# Single replacements in a minibinder against a sigma factor

An arginine on one helix of the target, a sigma factor, offers a binder two kinds of chemistry: a charged tip and a long, largely nonpolar stem. The starting design, a helical minibinder of 81 residues, meets it with a glutamate, a valine and a leucine.

Target sequence: MSNIESLEKFLKDYSCIDCKIRNLELEIEEFESTLITGVDTSREAISKTYKISSTVEDSTIRKEKLEKELNHLRFMKKKMDNVQSCLNEKEKTLLNIFMGISCNSGAAIKYNVTEQTICTWKRKLLIKISNLVYFKESLKIS

Starting binder: MSAAEVVRRYYGVPERIRARIERIVRRRAGPGVPEELVENIILEVMVGYDPAMSAAELRRFANGRADYMIADAEAHARRNQ

Folding the sequences together gives this model.
């Protein structure tokens, strides 16, 4: 998924991002607890060293994947929190439409403009957000 | 049109073509059209731009977009008197 395509998905989920981060943190804690509890101290494990090593390696890979996802969510949240500090009240209202909190017709009434104007304003905001969230080189089409 | 396609089209317009679009739209709109509306028209032309368009096709497309959006804004203003 390109950086631009992931932005659209992220904006849709942004209203609940703190919840998603908290749940992923708990998933990592649960994983760590299960790994510790599942270790058999033991009497019989010696001859199965390569099986144990393979299981530990798989668990390590799984945990690294979860941690990478958590770091990504935290990074994107920080970027969007910064973006919000740069938006005026109109732009914040438009952002709510992308998050599914409000709708085009409500905004059109509030600002006394056509829905066509709202659609154009949303496109302008999307372009602004993409430029603030991604480095300029990543927006170049090659 | 998806959000990704909007952004891709906007940043994919060559600078020479952006300058041409701006000239066409500003000439068509004239001095009586609010600057924000002119900017909105330019953005919509850039998002709709097709690299396969000839110069004549681009001018026709930009003029049509300008005419439509100006008429739409004028009709809305009359309804709100």
């Amino acid at each position: 998924m390109s950086n631009i395509e992931s932005l659209e998905k992220f904006l849709k989920d942004y209203s609940c991002i703190d919840c998603k981060i908290r749940n992923l943190e708990l998933e990592i804690e649960e994983f760590e607890s299960t790994l510790i509890t599942g270790v058999d101290t033991s009497r019989e494990a010696i001859s199965k060293t390569y099986k144990i090593s393979s299981t530990v390696e798989d668990s390590t890979i799984r945990k690294e994947k979860l941690e990478k996802e958590l770091n990504h969510l935290r990074f994107m949240k920080k970027k969007m929190d910064n973006v919000q500090s740069c938006l005026n009240e109109k732009e914040k209202t438009l952002l709510n439409i992308f998050m599914g909190i409000s709708c085009n017709s409500g905004a059109a009434i509030k600002y006394n403009v056509t829905e066509q104007t709202i659609c154009t304003w949303k496109r302008k905001l999307l372009i602004k957000i993409s430029n603030l969230v991604y480095f300029k080189e990543s927006l170049k089409i090659s | 049109m998806s959000a990704a396609e909007v952004v891709r089209r906007y940043y994919g317009v060559p600078e020479r073509i952006r300058a041409r679009i701006e000239r066409i739209v500003r000439r068509r709109a004239g001095p009586g059209v609010p600057e924000e509306l002119v900017e909105n028209i330019i953005l919509e032309v850039m998002v709709g731009y097709d690299p396969a368009m000839s110069a004549a096709e681009l001018r026709r497309f930009a003029n049509g977009r300008a005419d439509y959006m100006i008429a739409d804004a004028e009709a809305h203003a009359r309804r709100n008197q």

All structures, and all verdicts on whether a replacement helps, harms or preserves binding, are computed rather than measured. Each round alters the parent sequence, meaning the best design so far, and is compared with it.

## Round 1: I42->G

The modelled interface deteriorates sharply with I42->G. Binder I42, in helix 3, has no steady contact with the target, yet the variant cannot be placed reliably. Glycine removes hydrophobic bulk and loosens helices, so the damage may lie in the binder's own fold.

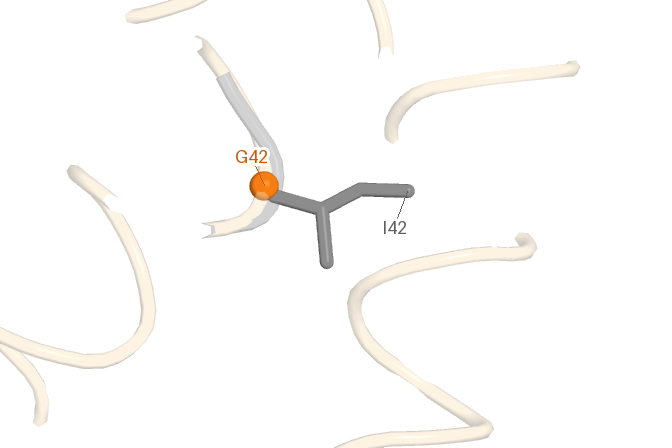
The I42->G site, with the old side chain gray and the new orange; target residues, blue in other close-ups, are too distant to appear. Only one of the repeated predictions is pictured each time, with dashes for its possible hydrogen bonds; some don't hold up in repeat predictions, and the text doesn't count them.

## Round 2: A75->E

A75->E scores far below the parent sequence. This helix 4 alanine also lacks a steady target partner, and the variant has no dependable binding mode. The contacts give no explanation, though a larger, charged residue may disturb helix packing.

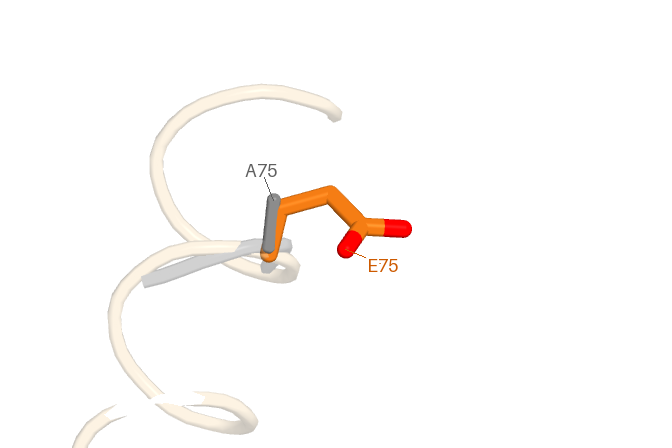
A75->E overlaid on the parent's pose, with no target residue near enough to draw.

## Round 3: A19->E

Predicted binding is essentially unchanged by A19->E, which is not retained. Neither residue engages the target from helix 2, and a lost contact between binder A4 and target E5 has no evident cost.

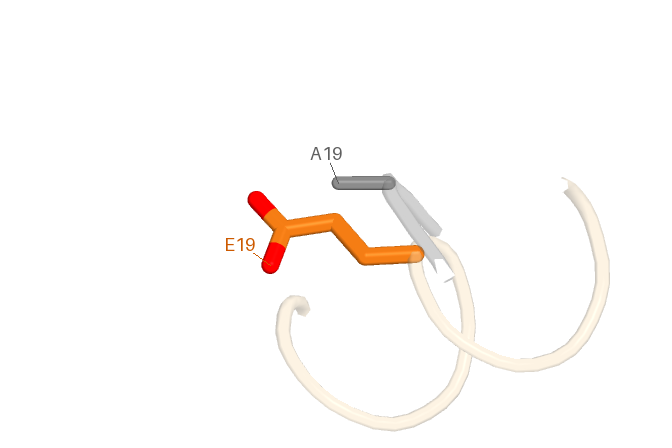
The A19->E site, with no target residue in drawing range.

## Round 4: V7->Y

V7->Y is predicted to weaken binding greatly. In helix 1, binder V7 nestles among target I4, L126 and S130. Tyrosine leaves the complex uncertain, plausibly because its ring overfills a space suited to valine.

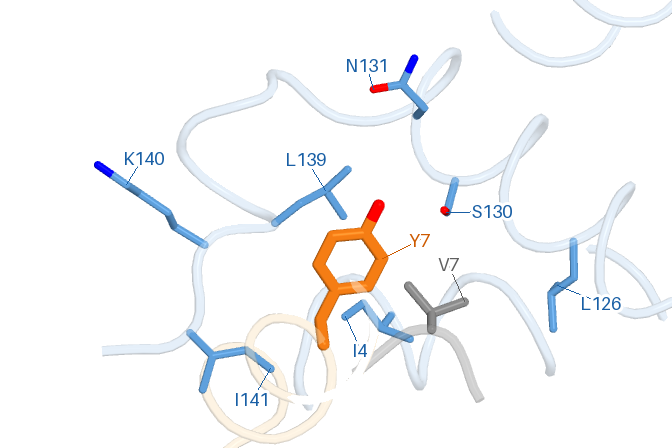
V7->Y on the parent's pose, with target residues including I4, L126 and S130.

## Round 5: E39->Y

With E39->Y, the design scores far below its parent. Binder E39, in helix 3, only grazes target K124, and the variant finds no reliable placement. So slight a contact explains little; lost charge attraction and aromatic crowding are both possible.

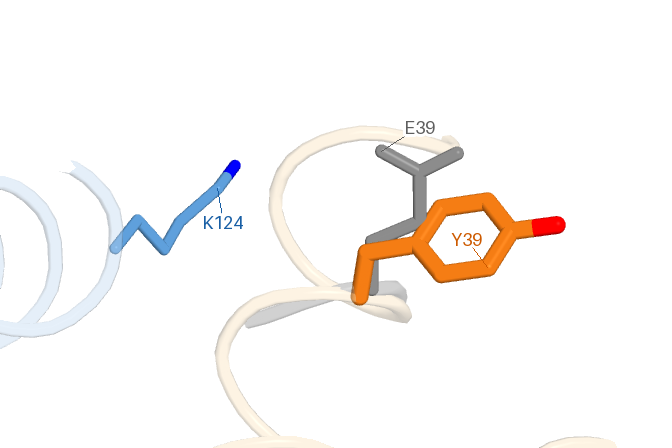
E39->Y on the parent's pose, beside target K124.

## Round 6: E36->R

E36->R causes the modelled interface to deteriorate severely. From helix 3, binder E36 forms a salt bridge with target K90 and both touches and hydrogen-bonds to W121. Arginine yields no trustworthy complex, probably because it faces lysine with a like charge and cannot accept the tryptophan's hydrogen bond.

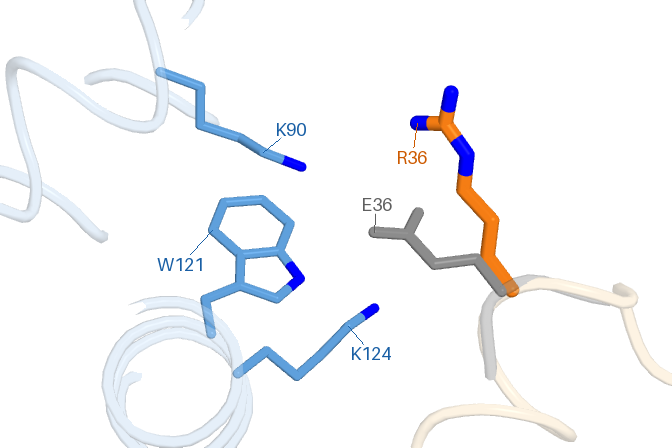
E36->R on the parent's pose, with target K90, W121 and K124.

## Round 7: D72->N

Much weaker binding is predicted for D72->N. Binder D72, in helix 4, hydrogen-bonds to target T114, whereas the variant's placement is uncertain. Asparagine is nearly the same size, which suggests that the carboxylate's charge or strength as an acceptor matters.

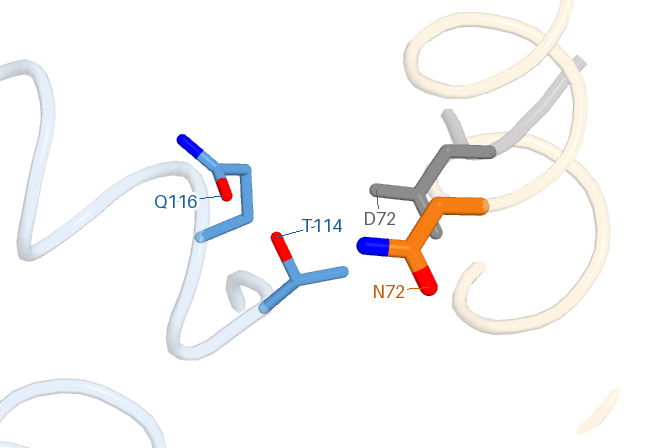
D72->N beside target T114 and Q116.

## Round 8: Y11->M

Y11->M scores far below the parent sequence. Binder Y11 rests against target I127 and L139 from helix 1, and no convincing complex emerges with methionine. A flexible chain may cover these hydrophobic residues less well than a broad, rigid ring.

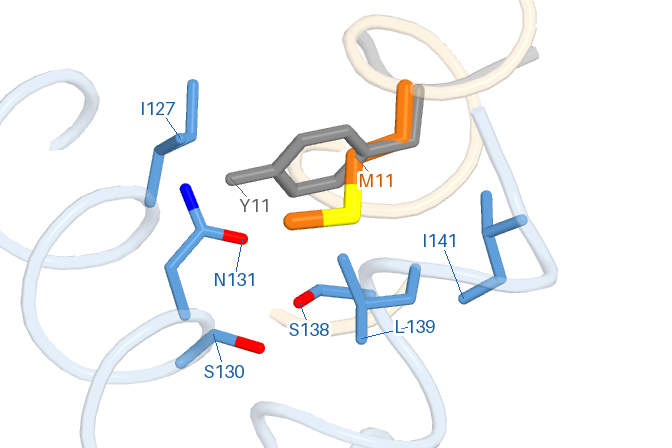
Y11->M among target residues including I127, L139 and I141.

## Round 9: H76->Q

The modelled interface deteriorates with H76->Q. Binder H76, in helix 4, lies across target loop residues N112, V113 and T114, while glutamine reaches only V113. Binder E36 also loses its hydrogen bond to target W121. The flat imidazole appears to span this loop better than an amide.

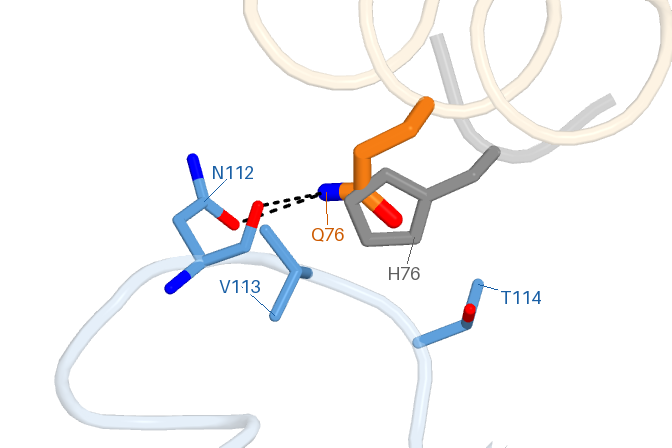
H76->Q beside target N112, V113 and T114.

## Round 10: R8->M

R8->M is expected to weaken binding substantially. Binder R8, in helix 1, leans against target I141, and the variant cannot be positioned with confidence. Methionine could supply similar nonpolar contact, so the missing charge may be responsible, perhaps through nearby target E5.

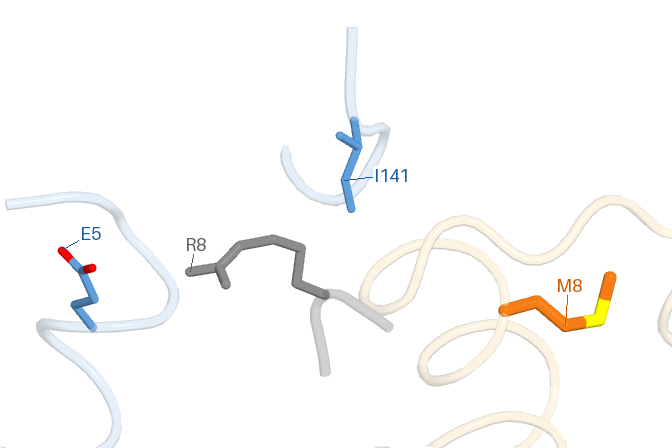
R8->M on the parent's pose, with target E5 and I141.

## Round 11: N80->L

N80->L scores about level with the parent sequence and is not kept. In helix 4, binder N80 hydrogen-bonds to target N112; leucine simply rests against it, while binder A3 gains a backbone hydrogen bond to target E8. The bond to N112 therefore seems replaceable.

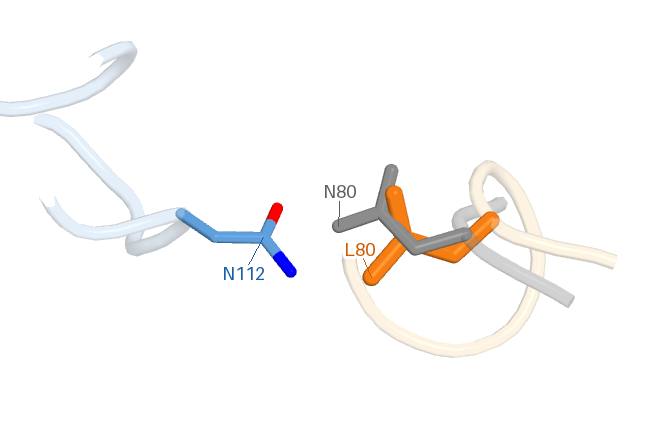
N80->L beside target N112.

## Round 12: N80->D

Under N80->D, the modelled interface deteriorates sharply. The amide that bonds to target N112 becomes a carboxylate, and no reliable complex results. Since leucine is tolerated without that bond, negative charge is the likelier problem.

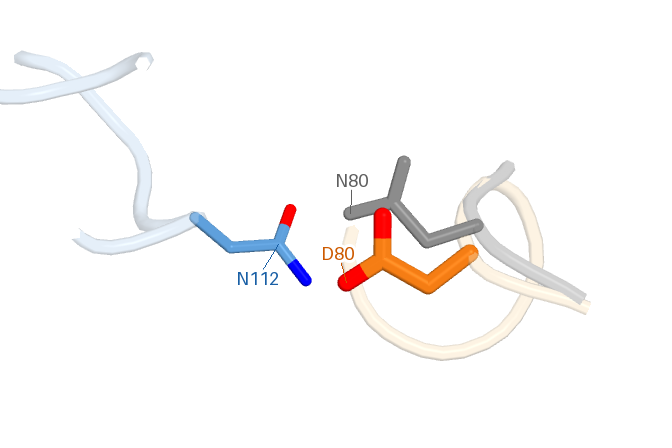
N80->D on the parent's pose, beside target N112.

## Round 13: L43->I

L43->I greatly weakens predicted binding. Binder L43, in helix 3, fits against target R123, K124 and I127, but its isomer leaves the binding mode unresolved. Shape probably decides this, because isoleucine is similarly hydrophobic but branches closer to the backbone.

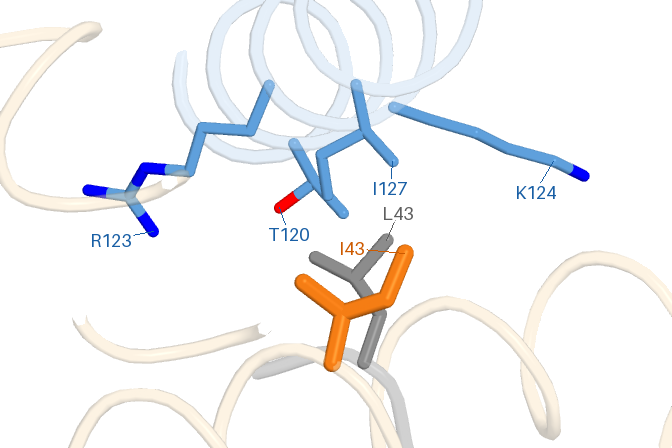
L43->I with target T120, R123, K124 and I127.

## Round 14: Y10->Q

The Y10->Q variant scores far below its parent. Binder Y10, in helix 1, covers target I127, and glutamine gives no dependable arrangement. A smaller, polar side chain is presumably a poor partner for this nonpolar surface.

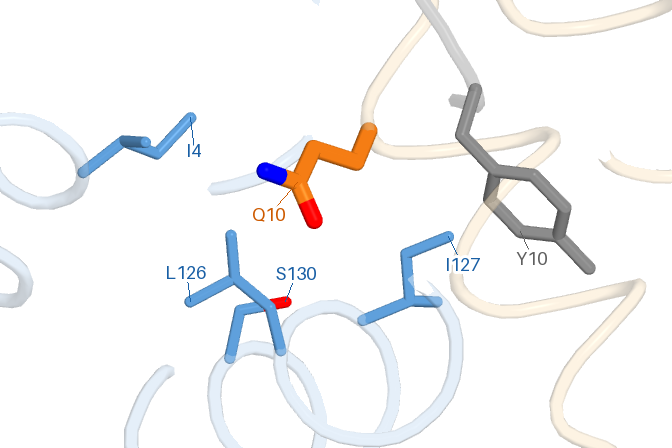
Y10->Q on the parent's pose, with target I4, L126, I127 and S130.

## Round 15: V47->L

The modelled interface improves with V47->L, which enters the parent sequence. Binder V47, in helix 3, only brushes target R123, whereas leucine settles against it. The longer side chain probably reaches the arginine's stem more fully, and leucine also favors helices. The gain comes despite a lost contact between binder Y11 and target I127.

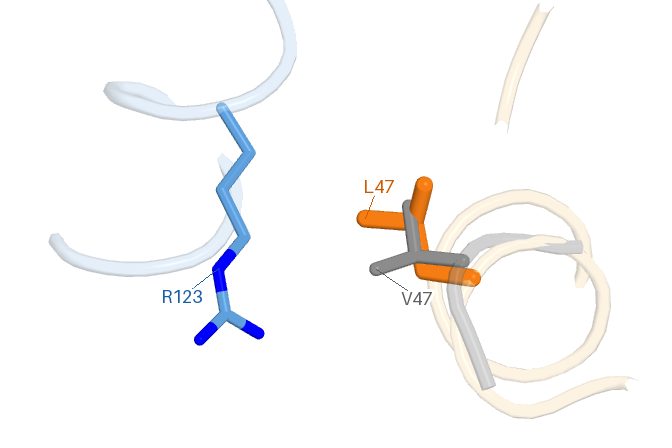
V47->L beside target R123.

## Round 16: A4->D

A4->D is predicted to strengthen binding and is carried forward alongside L47. Binder A4, in helix 1, touches target I4 and E5. Aspartate instead contacts target S6 and L7, hydrogen-bonding to S6 and to the backbone of L7 and E8.

This resembles a helix cap, in which a carboxylate satisfies exposed amides at the start of a helix. It apparently outweighs the like charge of nearby target E8 and two losses: the contact of binder V7 with target I4, and a salt bridge from binder R8 to target E5.

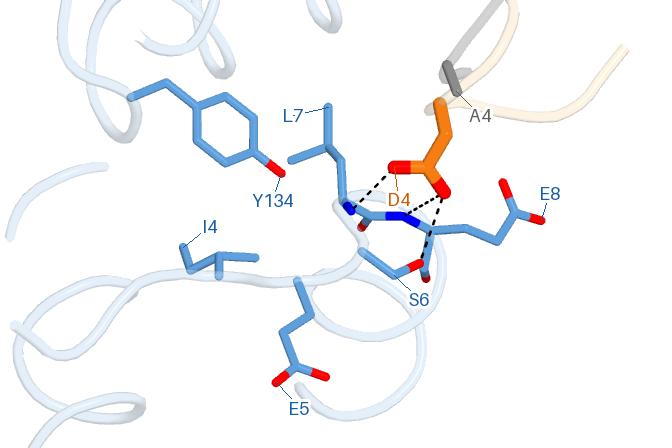
A4->D among target residues including S6, L7 and E8.

## Round 17: V7->H

V7->H scores far below the updated parent sequence, in which binder V7 contacts target S130. Histidine hydrogen-bonds to S130 and touches target I4, but binder A3 loses its contact with target L7 and its backbone bond to E8, and binder D4 its bond to target S6. As with tyrosine, a ring may be too bulky here, displacing the start of helix 1.

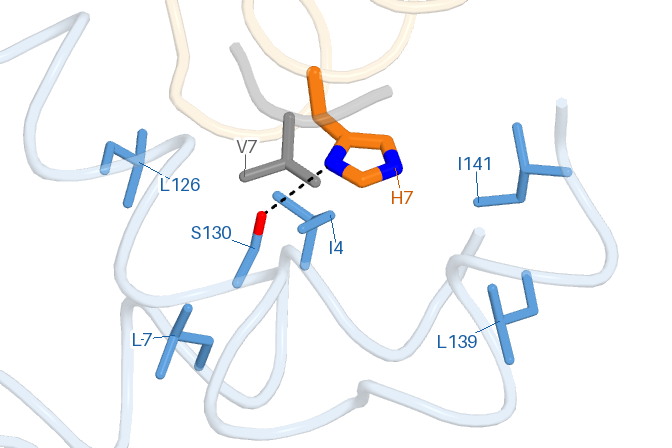
V7->H among target residues including I4, L7 and S130.

## Round 18: A3->L

Predicted binding weakens with A3->L, so alanine stays. Binder A3, in helix 1, sits against target L7, E8 and L126, with a backbone hydrogen bond to E8. Leucine reaches target F98 but gives up L7 and that bond, while binder Y11 gains contact with target I141. The extra bulk may prevent a close backbone approach.

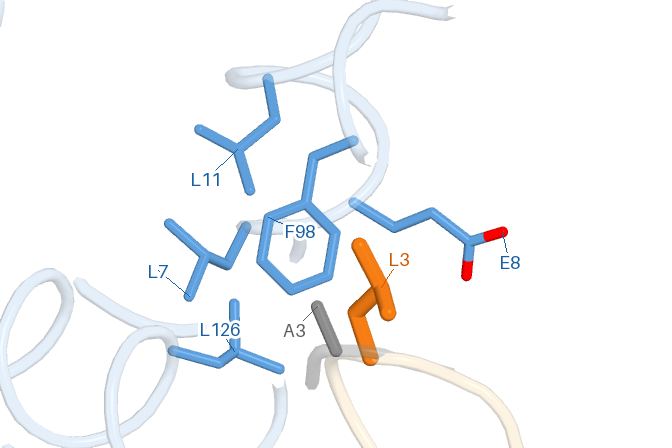
A3->L with target L7, E8, L11, F98 and L126.

## The final design

The best design is A4->D/V47->L, which scores far above the start and has a confidently predicted interface.

Final binder: MSADEVVRRYYGVPERIRARIERIVRRRAGPGVPEELVENIILEVMLGYDPAMSAAELRRFANGRADYMIADAEAHARRNQ

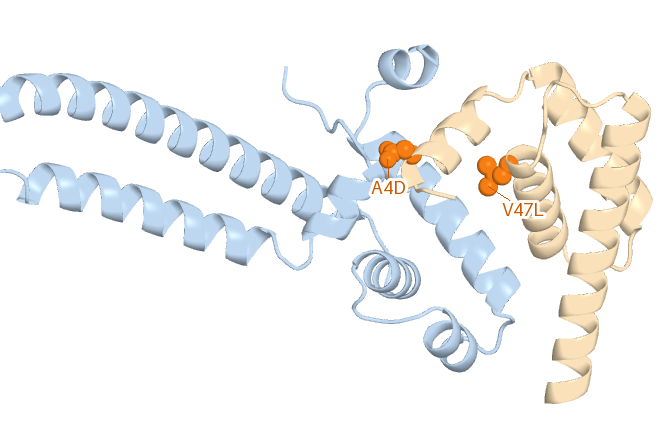
The final complex, with the target pale blue, the binder pale orange and the side chains from A4->D/V47->L as orange spheres.

## What this target wants from a binder

The predictions favor meeting target R123 with both charge and nonpolar contact: binder E44 supplies the salt bridge, while V6, L43 and L47 lie against it. Leucine is preferred to isoleucine at position 43 and to valine at 47. Nearby, binder E36, N40 and E44 hydrogen-bond to target W121, K124 and T120, respectively. The roles of V6, N40 and E44 rest on modelled contacts alone, as do those of binder R65 and M69 at target Q116.

In binder helix 1, the models prefer small residues at A3 and V7, an aspartate at position 4 to bond with target S6, L7 and E8, and tyrosines at 10 and 11 against target I127 and L139. In helix 4, they favor the carboxylate of D72 and the ring of H76 against the target loop from N112 to T114.

On the binder, the predictions argue against bulk at 3 or 7, loss of the rings at 10, 11 or 76, charge reversal at 36 and negative charge at 80. They also favor keeping R8, E39, I42 and A75, since a residue with little or no target contact can still be costly to replace.